# Mutating a nanobody against a Bacteroidota transcriptional regulator

The starting design is a 115-residue nanobody with no reliably modelled position on its target, a transcriptional regulator (possibly a single domain) from an unclassified Bacteroidota bacterium. Every structure and binding verdict here is calculated, and none is measured.

Target: MEDTQQEVEFSGPYESAFDVLEDPDRTANLKVRSKLMRRLDDYLREEGLTQEEAADRLNVPQSRISFLVNGKISKFTIDYLLNMCTRAGIEVDVTFRGSRAADPPQ

Starting nanobody: QVQLQESGGGLVQAGGSLRLSCAVSGISVSMYFNYWYRQAPGKQRELVAIIEDDGTTYYADSAKGRFTISRDNTKNTVYLQMDNLKPEDTAVYYCNAFDFDTQYWGQGTQVTVSS

The predicted pose of the binder on its target:
Amino acid sequence: MEDTQQEVEFSGPYESAFDVLEDPDRTANLKVRSKLMRRLDDYLREEGLTQEEAADRLNVPQSRISFLVNGKISKFTIDYLLNMCTRAGIEVDVTFRGSRAADPPQ
Amino acid sequence: QVQLQESGGGLVQAGGSLRLSCAVSGISVSMYFNYWYRQAPGKQRELVAIIEDDGTTYYADSAKGRFTISRDNTKNTVYLQMDNLKPEDTAVYYCNAFDFDTQYWGQGTQVTVSS
């Protein structure tokens, strides 16, 4: 009996894993949090920081750095993550994509 | 090394129940999102249930009211309780863990519901 599970997709973007949720408000929020968390995780790797050094740099408890690198998304709000980005010197720009947002008010 | 191993599948009559288990090693189930998916022959893999890192649960419409996802952190195991099973629930069931970047998949367990 042959097992072909190796052909099943095992890697994918964070956003595809959230697209199966049936709560569009929650899905949109999770997608933003995951993008911010991934950018901060990339920052930590690029800078070569220990968790202790990252906590000092970003002015957060070390437990928050541990949660960040382990992907504990429930421990973060968008506000909290944006503040961390600011402290890291990461500029966050917001752009909009979607035809519904293009309708002007009357 | 992350490994997920499903068990508890089998043949059951319509209206019956099964409990699937997903034993996880290499990561803590309480740190990540865990998913149950299923795939019937000739169909795309579809979501069944999610349990998030904080314990929040979501269910596909086909599973609501009949299926319950849960986990036991001391055994590092995720469960899917399936009640009132129907022939259309026949599929290979896969568990999945998601760490923001990578999805980790089990090998699957066959569930067959006869009328």
């Amino acid at each position: 009996m042959e097992d072909t599970q190796q052909e099943v997709e095992f890697s994918g973007p964070y956003e595809s894993a959230f697209d199966v949720l049936e709560d569009p408000d929650r899905t949109a929020n999770l997608k933003v949090r995951s993008k911010l968390m991934r950018r901060l995780d990339d920052y930590l790797r690029e800078e070569g920081l220990t968790q202790e050094e990252a906590a000092d740099r970003l002015n957060v408890p070390q437990s928050r750095i541990s949660f960040l690198v382990n992907g504990k998304i429930s421990k973060f709000t968008i506000d909290y993550l944006l503040n961390m980005c600011t402290r890291a010197g990461i500029e966050v720009d917001v752009t909009f994509r979607g035809s519904r947002a293009a309708d002007p008010p009357q | 090394q992350v490994q997920l191993q499903e068990s508890g599948g089998g043949l059951v009559q319509a209206g019956g129940s099964l409990r699937l288990s997903c034993a996880v090693s290499g990561i803590s189930v309480s740190m990540y999102f865990n998913y149950w998916y299923r795939q019937a022959p000739g169909k795309q893999r579809e979501l069944v249930a999610i349990i998030e890192d904080d314990g929040t649960t979501y269910y596909a419409d086909s599973a609501k009211g009949r299926f319950t996802i849960s986990r036991d952190n001391t055994k590092n195991t995720v469960y899917l309780q399936m009640d009132n099973l129907k022939p259309e629930d026949t599929a290979v069931y896969y568990c999945n863990a998601f760490d923001f970047d990578t999805q980790y998949w089990g090998q699957g367990t066959q569930v067959t519901v006869s009328s």

Residues are numbered consecutively along each chain, without an antibody numbering scheme. Each variant mutates the parent sequence, meaning the best design so far, and is compared with it.

## The CDR3 and CDR2 loops

What does Phe100→Met do in CDR3, where the original ring has no assignable contacts?

Prediction: The calculation disfavors it. The nanobody still has no dependable pose, so contacts cannot explain the result.

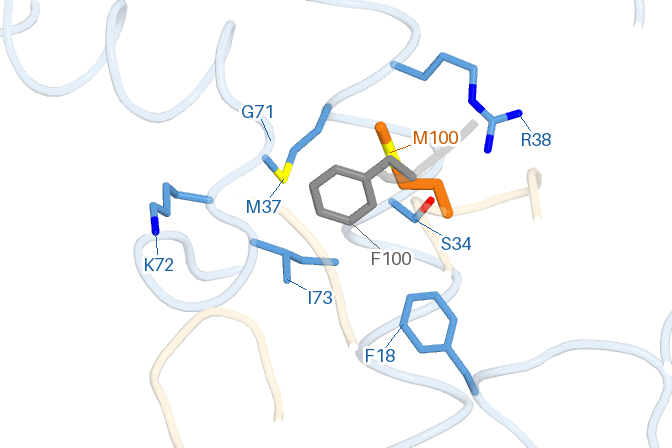
Phe100→Met near target Met37, Arg38 and Gly71, with the old side chain gray, the new one orange and target residues blue. In every panel, a dashed line is a polar contact in that particular model; the text follows the consensus of the predictions, so the two can differ.

How does Tyr58→Trp fare in CDR2, where the tyrosine's partners are also unknown?

Prediction: The calculation is indifferent. The larger ring leaves the placement uncertain, and the parent sequence stays.

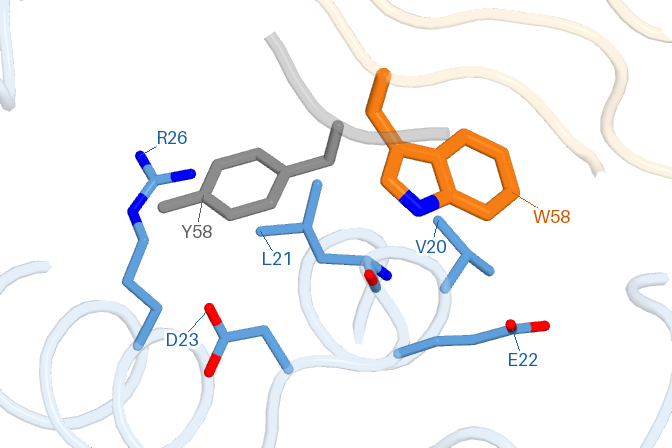
Tyr58→Trp near target Val20, Leu21 and Glu22.

What about Phe98→Leu, at another CDR3 position without established contacts?

Prediction: This variant is favored and becomes the parent sequence. A credible pose appears, with Leu98 against target Ala17 and Phe18. Leucine may fit this nonpolar helical patch more easily than a rigid ring does.

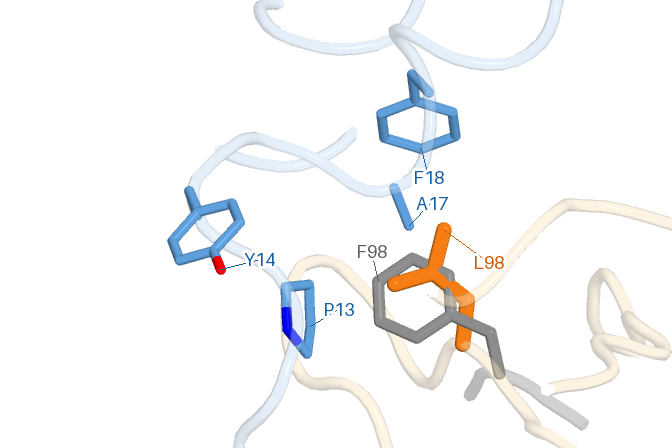
Phe98→Leu near target Ala17 and Phe18.

## The flanks of CDR3

Binder Gln103 now rests against target Ala17. What follows from Gln103→Arg?

Prediction: The calculation strongly disfavors it, and the pose becomes uncertain. A long, charged side chain may be hard to accommodate beside the alanine.

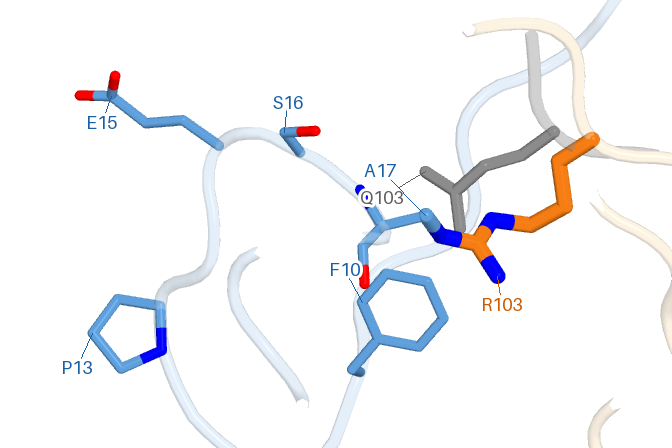
Gln103→Arg near target Pro13, Glu15 and Ala17.

And Gln103→Asp, putting the opposite charge at that Ala17 contact?

Prediction: It is disfavored too, though less severely, and has no reliable pose. Since both charges do worse, neutral glutamine seems better suited to this spot.

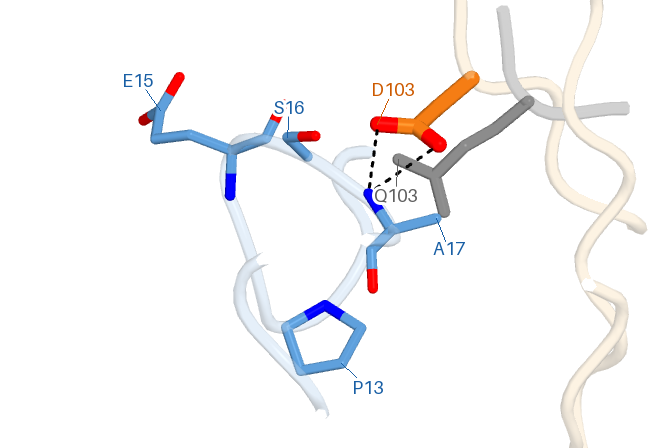
Gln103→Asp near target Glu15, Ser16 and Ala17.

Binder Asp99 only grazes target Arg38. What does Asp99→Asn change?

Prediction: The variant is neither favored nor disfavored, and is not kept. Asn99 brushes target Arg38 and Asn70, while binder Tyr32 loses target Gly71 and binder Phe100 loses target Asp41. The charge at 99 apparently contributes little in this pose.

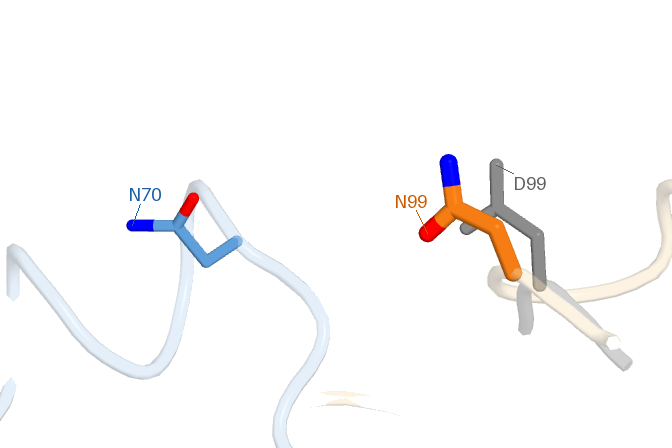
Asp99→Asn near target Asn70.

## CDR1 alongside CDR3

Tyr35 in CDR1 hydrogen-bonds to the backbone of target Ala17 and packs against Ala17 and Val20. How is Tyr35→Glu received?

Prediction: It is heavily disfavored, with no trustworthy pose. Glutamate probably fails on two counts: it lacks the ring's packing surface, and its carboxylate cannot donate a hydrogen bond.

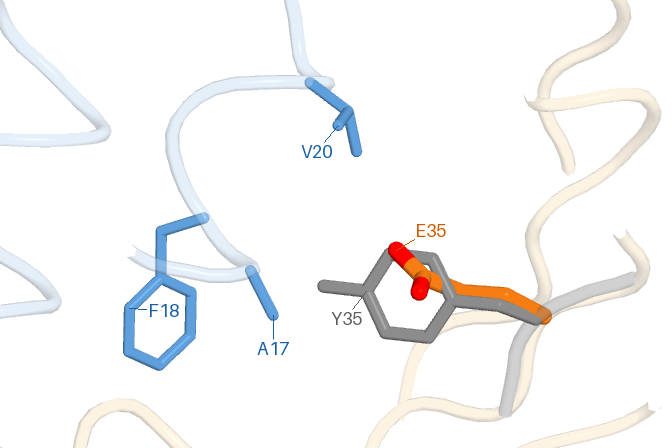
Tyr35→Glu, overlaid on the parent's pose, near target Ala17, Phe18 and Val20.

What if the same tyrosine, lying against target Ala17 and Val20, undergoes Tyr35→Asp?

Prediction: Again the calculation strongly disfavors the change and cannot settle on a pose. Aspartate has even less reach, and would bring charge to a nonpolar surface.

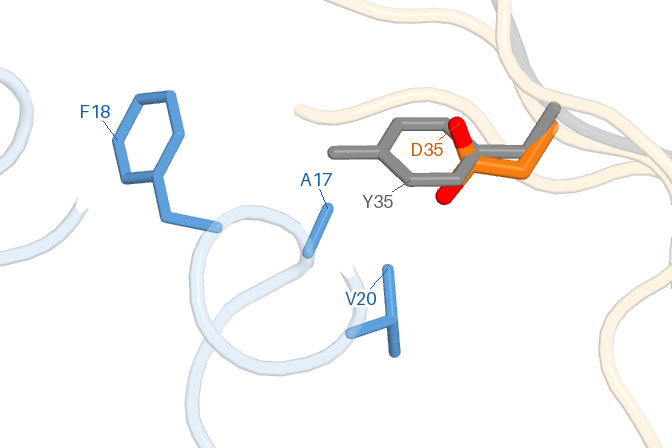
Tyr35→Asp near target Ala17, Phe18 and Val20.

Binder Met31 lies against target Asn70 and Lys72, while binder Phe100 covers target Met37, Arg38, Asp41 and Gly71. What comes of Met31→Thr with Phe100→Ser?

Prediction: The pair is disfavored and the placement becomes unclear. Both side chains shrink, which may cost packing, but this variant cannot separate their effects.

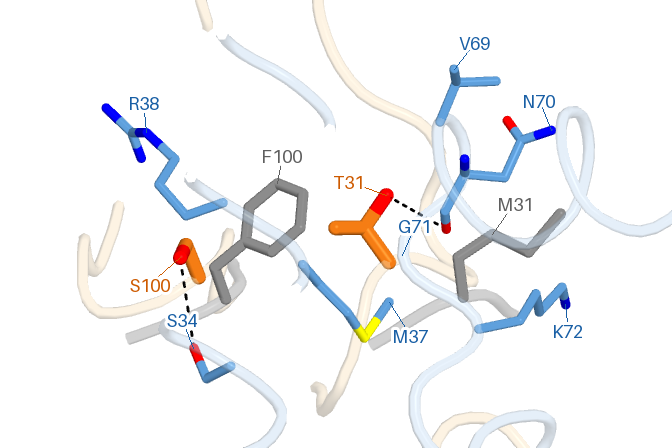
Met31→Thr and Phe100→Ser near target Met37, Arg38, Asn70 and Lys72.

How does Tyr35→Val, a nonpolar substitution at the contact with target Ala17 and Val20, turn out?

Prediction: Valine is disfavored by a wide margin and gives no dependable pose. Charge alone therefore seems not to explain the earlier losses; tyrosine's reach, ring and hydroxyl are the likelier requirements.

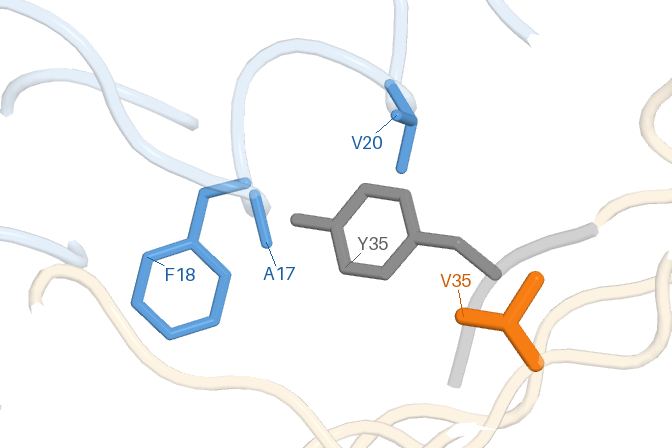
Tyr35→Val near target Ala17, Phe18 and Val20.

What happens when Asp99→Asn, at the glancing contact with target Arg38, joins Gln103→Asp, at the contact with target Ala17?

Prediction: The calculation disfavors the combination, leaving the pose unresolved. This resembles Gln103→Asp alone, suggesting that position 103 accounts for the loss.

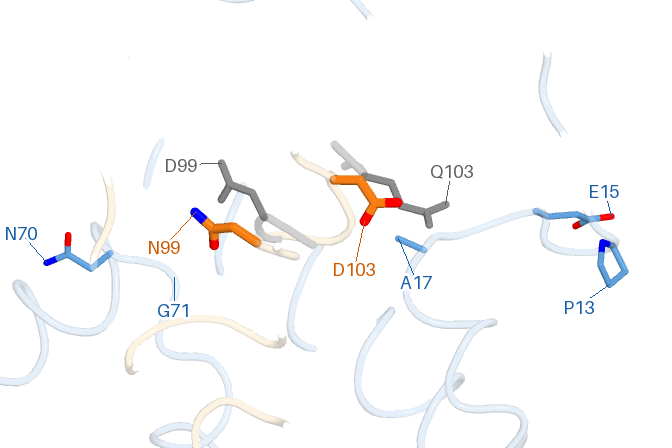
Asp99→Asn and Gln103→Asp near target Ala17, Asn70 and Gly71.

## Contacts across all three loops

Asp53 in CDR2 hydrogen-bonds to target Ser74 and to the backbone of Ile73 and Ser74. Its own backbone bonds to target Lys72, and it packs against Lys72 and Ser74. What is the effect of Asp53→Val?

Prediction: The mutation is sharply disfavored, and no reliable pose remains. Valine's side chain cannot accept hydrogen bonds, so it probably dismantles this polar anchor.

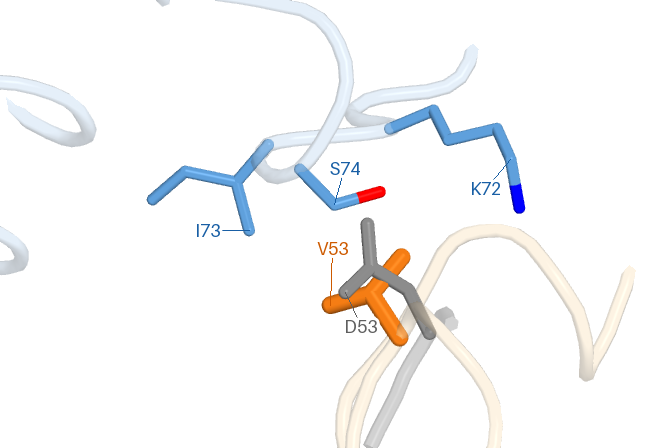
Asp53→Val, overlaid on the parent's pose, near target Lys72, Ile73 and Ser74.

Binder Tyr58 skims target Val20 and Glu22, and binder Phe100 meets target Met37, Arg38, Asp41 and Gly71. How do Tyr58→Asp and Phe100→Ser fare together?

Prediction: They are strongly disfavored, with the placement in doubt. Two aromatic rings disappear at once, so this variant alone implicates neither in particular.

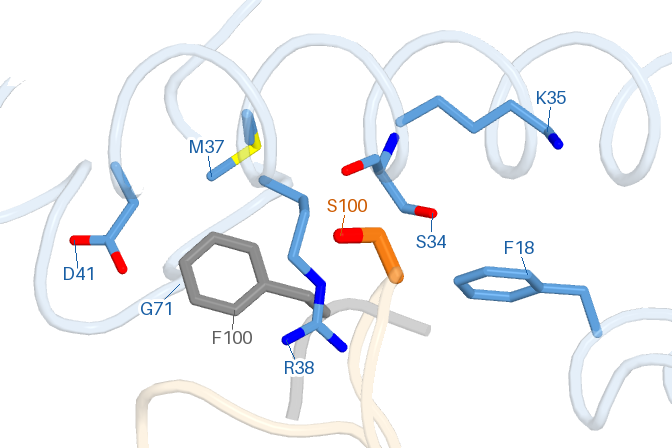
Phe100→Ser from the double variant, overlaid on the parent's pose, near target Met37, Arg38, Asp41 and Gly71.

What does Phe100→Ser do by itself at that contact with target Met37, Arg38, Asp41 and Gly71?

Prediction: The calculation strongly disfavors it and finds no convincing pose. With the rest of the loop unchanged, serine apparently cannot make up for the ring's packing. This mutation could account for the preceding loss, leaving the effect of Tyr58→Asp unknown.

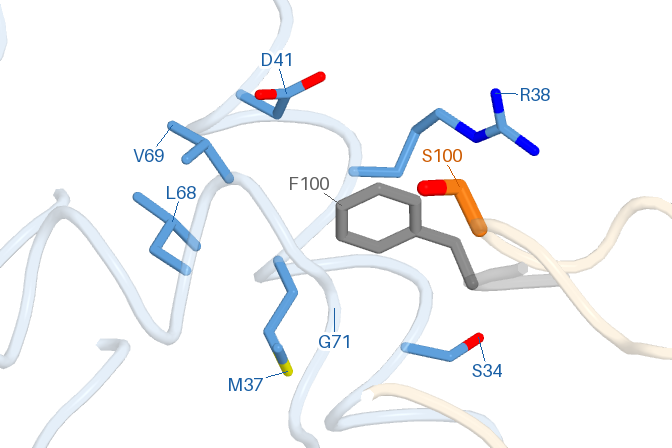
Phe100→Ser, overlaid on the parent's pose, near target Met37, Arg38, Asp41 and Gly71.

Ser30 in CDR1 hydrogen-bonds through its backbone to target Lys72. What does Ser30→Tyr bring?

Prediction: The calculation shows no real preference, and the parent sequence stands. Tyr30 keeps the same bond, which plausibly explains why the side chain matters so little.

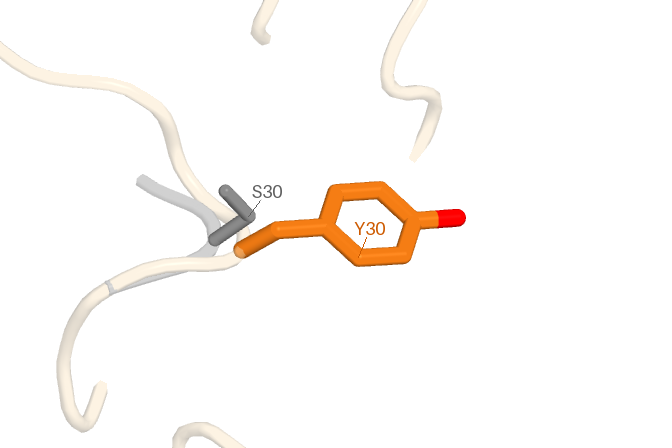
Ser30→Tyr, with no target residue near enough to be drawn.

Binder Phe33 packs against target Phe18 and Leu30, while binder Tyr35 engages target Ala17 and Val20. What results from Phe33→Ile with Tyr35→Leu?

Prediction: This variant is heavily disfavored and cannot be placed reliably. The result fits the other Tyr35 replacements, so it does not establish how much Phe33 matters.

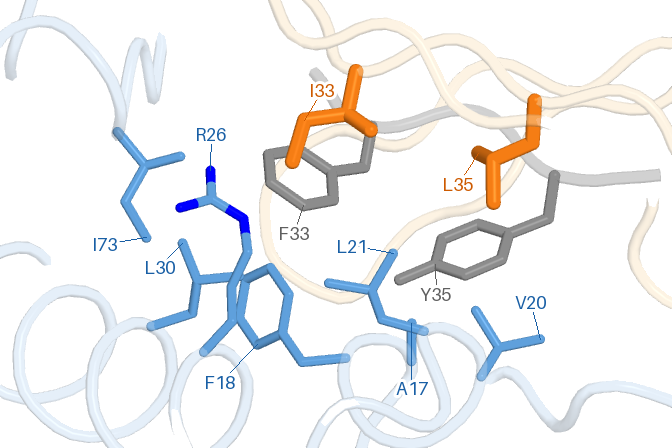
Phe33→Ile and Tyr35→Leu near target Ala17, Phe18, Val20 and Leu30.

How does Asp53→Thr fare within the hydrogen-bond network to target Lys72, Ile73 and Ser74?

Prediction: Like valine, threonine is strongly disfavored and leaves the pose uncertain. Polarity alone seems insufficient, perhaps because one hydroxyl cannot match a carboxylate that accepts several bonds.

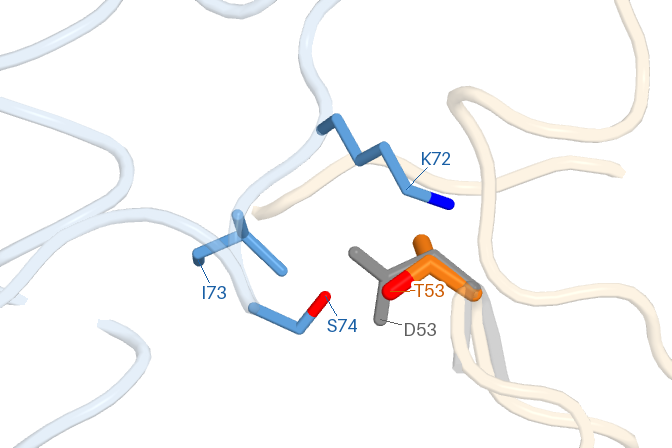
Asp53→Thr, overlaid on the parent's pose, near target Lys72, Ile73 and Ser74.

## The middle of CDR3

Binder Asp99 lightly touches target Arg38, and binder Phe100 lies over target Met37, Arg38, Asp41 and Gly71. What happens with Asp99→Asn and Phe100→Ser together?

Prediction: The calculation favors the pair, which becomes the parent sequence. The pose shifts. Asn99 hydrogen-bonds to the backbone of target Asn70 and packs against Gly71. Ser100 nestles against target Ser34, Met37, Gly71 and Ile73, and its backbone bonds to Arg38 and to the backbone of Gly71.

Binder Met31 also gains target Phe67. In exchange, binder Tyr32 leaves target Gly71, while binder Asp101 loses its salt bridge and Thr102 its hydrogen bond, both to target Arg38.

Separately, these mutations are neutral and strongly disfavored, so the gain belongs to the combination. Small serine may let the loop approach closely, while asparagine supplies a hydrogen-bond donor that secures it there.

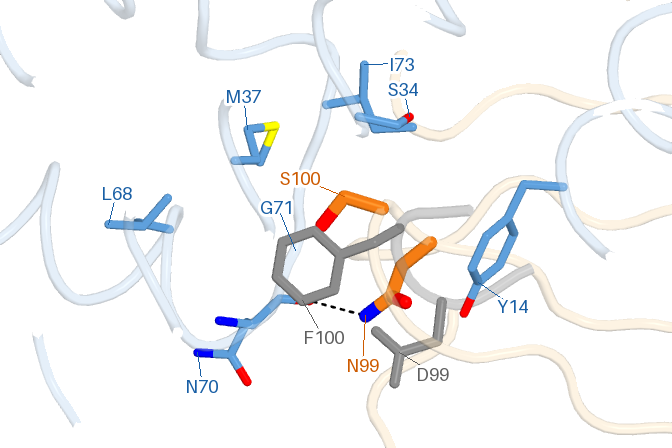
Asp99→Asn and Phe100→Ser near target Ser34, Met37, Asn70, Gly71 and Ile73.

Binder Asp101 now makes only faint contact with target Tyr14 and Arg38. What does Asp101→Ala do?

Prediction: It is favored and carried forward. Ala101 packs against target Arg38, although binder Phe33 loses contact with target Ile73. With its salt bridge already gone, the aspartate may have been costly to keep at the interface, whereas a methyl group can rest against the arginine.

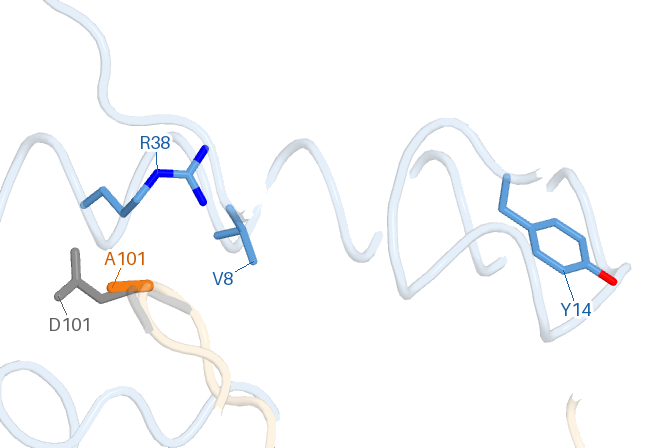
Asp101→Ala near target Val8, Tyr14 and Arg38.

## The whole interface

The best design carries Phe98→Leu, Asp99→Asn, Phe100→Ser and Asp101→Ala, all in CDR3. The calculation strongly favors it over the start, though confidence in its modelled interface is only moderate.

Final nanobody: QVQLQESGGGLVQAGGSLRLSCAVSGISVSMYFNYWYRQAPGKQRELVAIIEDDGTTYYADSAKGRFTISRDNTKNTVYLQMDNLKPEDTAVYYCNALNSATQYWGQGTQVTVSS

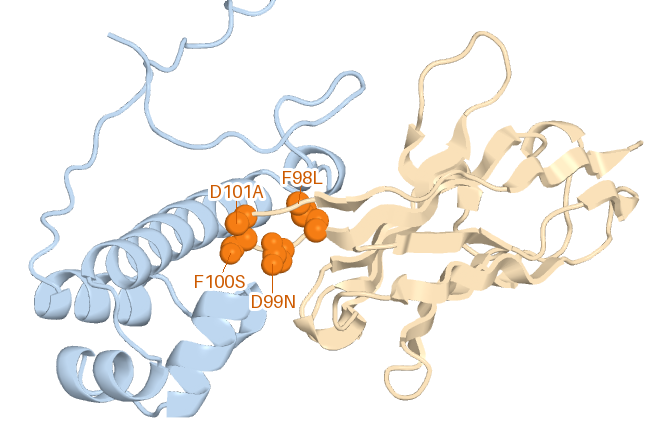
The final complex, with the target pale blue, the binder pale orange and side chains that differ from the start as orange spheres.

## What this target wants from a binder

On the nonpolar patch around target Ala17, Phe18 and Val20, the predictions favor leucine at binder position 98 and tyrosine at 35, which offers both a ring and a hydrogen bond to the target backbone. Binder Phe33, Leu47, Ile50 and Tyr58 extend the modelled packing across target Phe18, Val20, Leu21 and Leu30, and binder Glu52 forms a salt bridge with target Arg26. The individual importance of these supporting contacts is not established.

Along target Asn70 to Ser74, the predictions favor precise hydrogen bonding, much of it to the backbone. Aspartate suits binder position 53, and Asn99 suits Gly71's neighborhood when paired with Ser100. Once that pair is present, small, neutral Ala101 is preferred beside target Arg38. Binder position 30 bonds through its backbone and accepts either serine or tyrosine.

The predictions argue against acidic or aliphatic replacements for Tyr35, valine or threonine at 53, either charge tested at 103, and serine at 100 without asparagine at 99. In this CDR3, they favor choosing neighboring side chains together.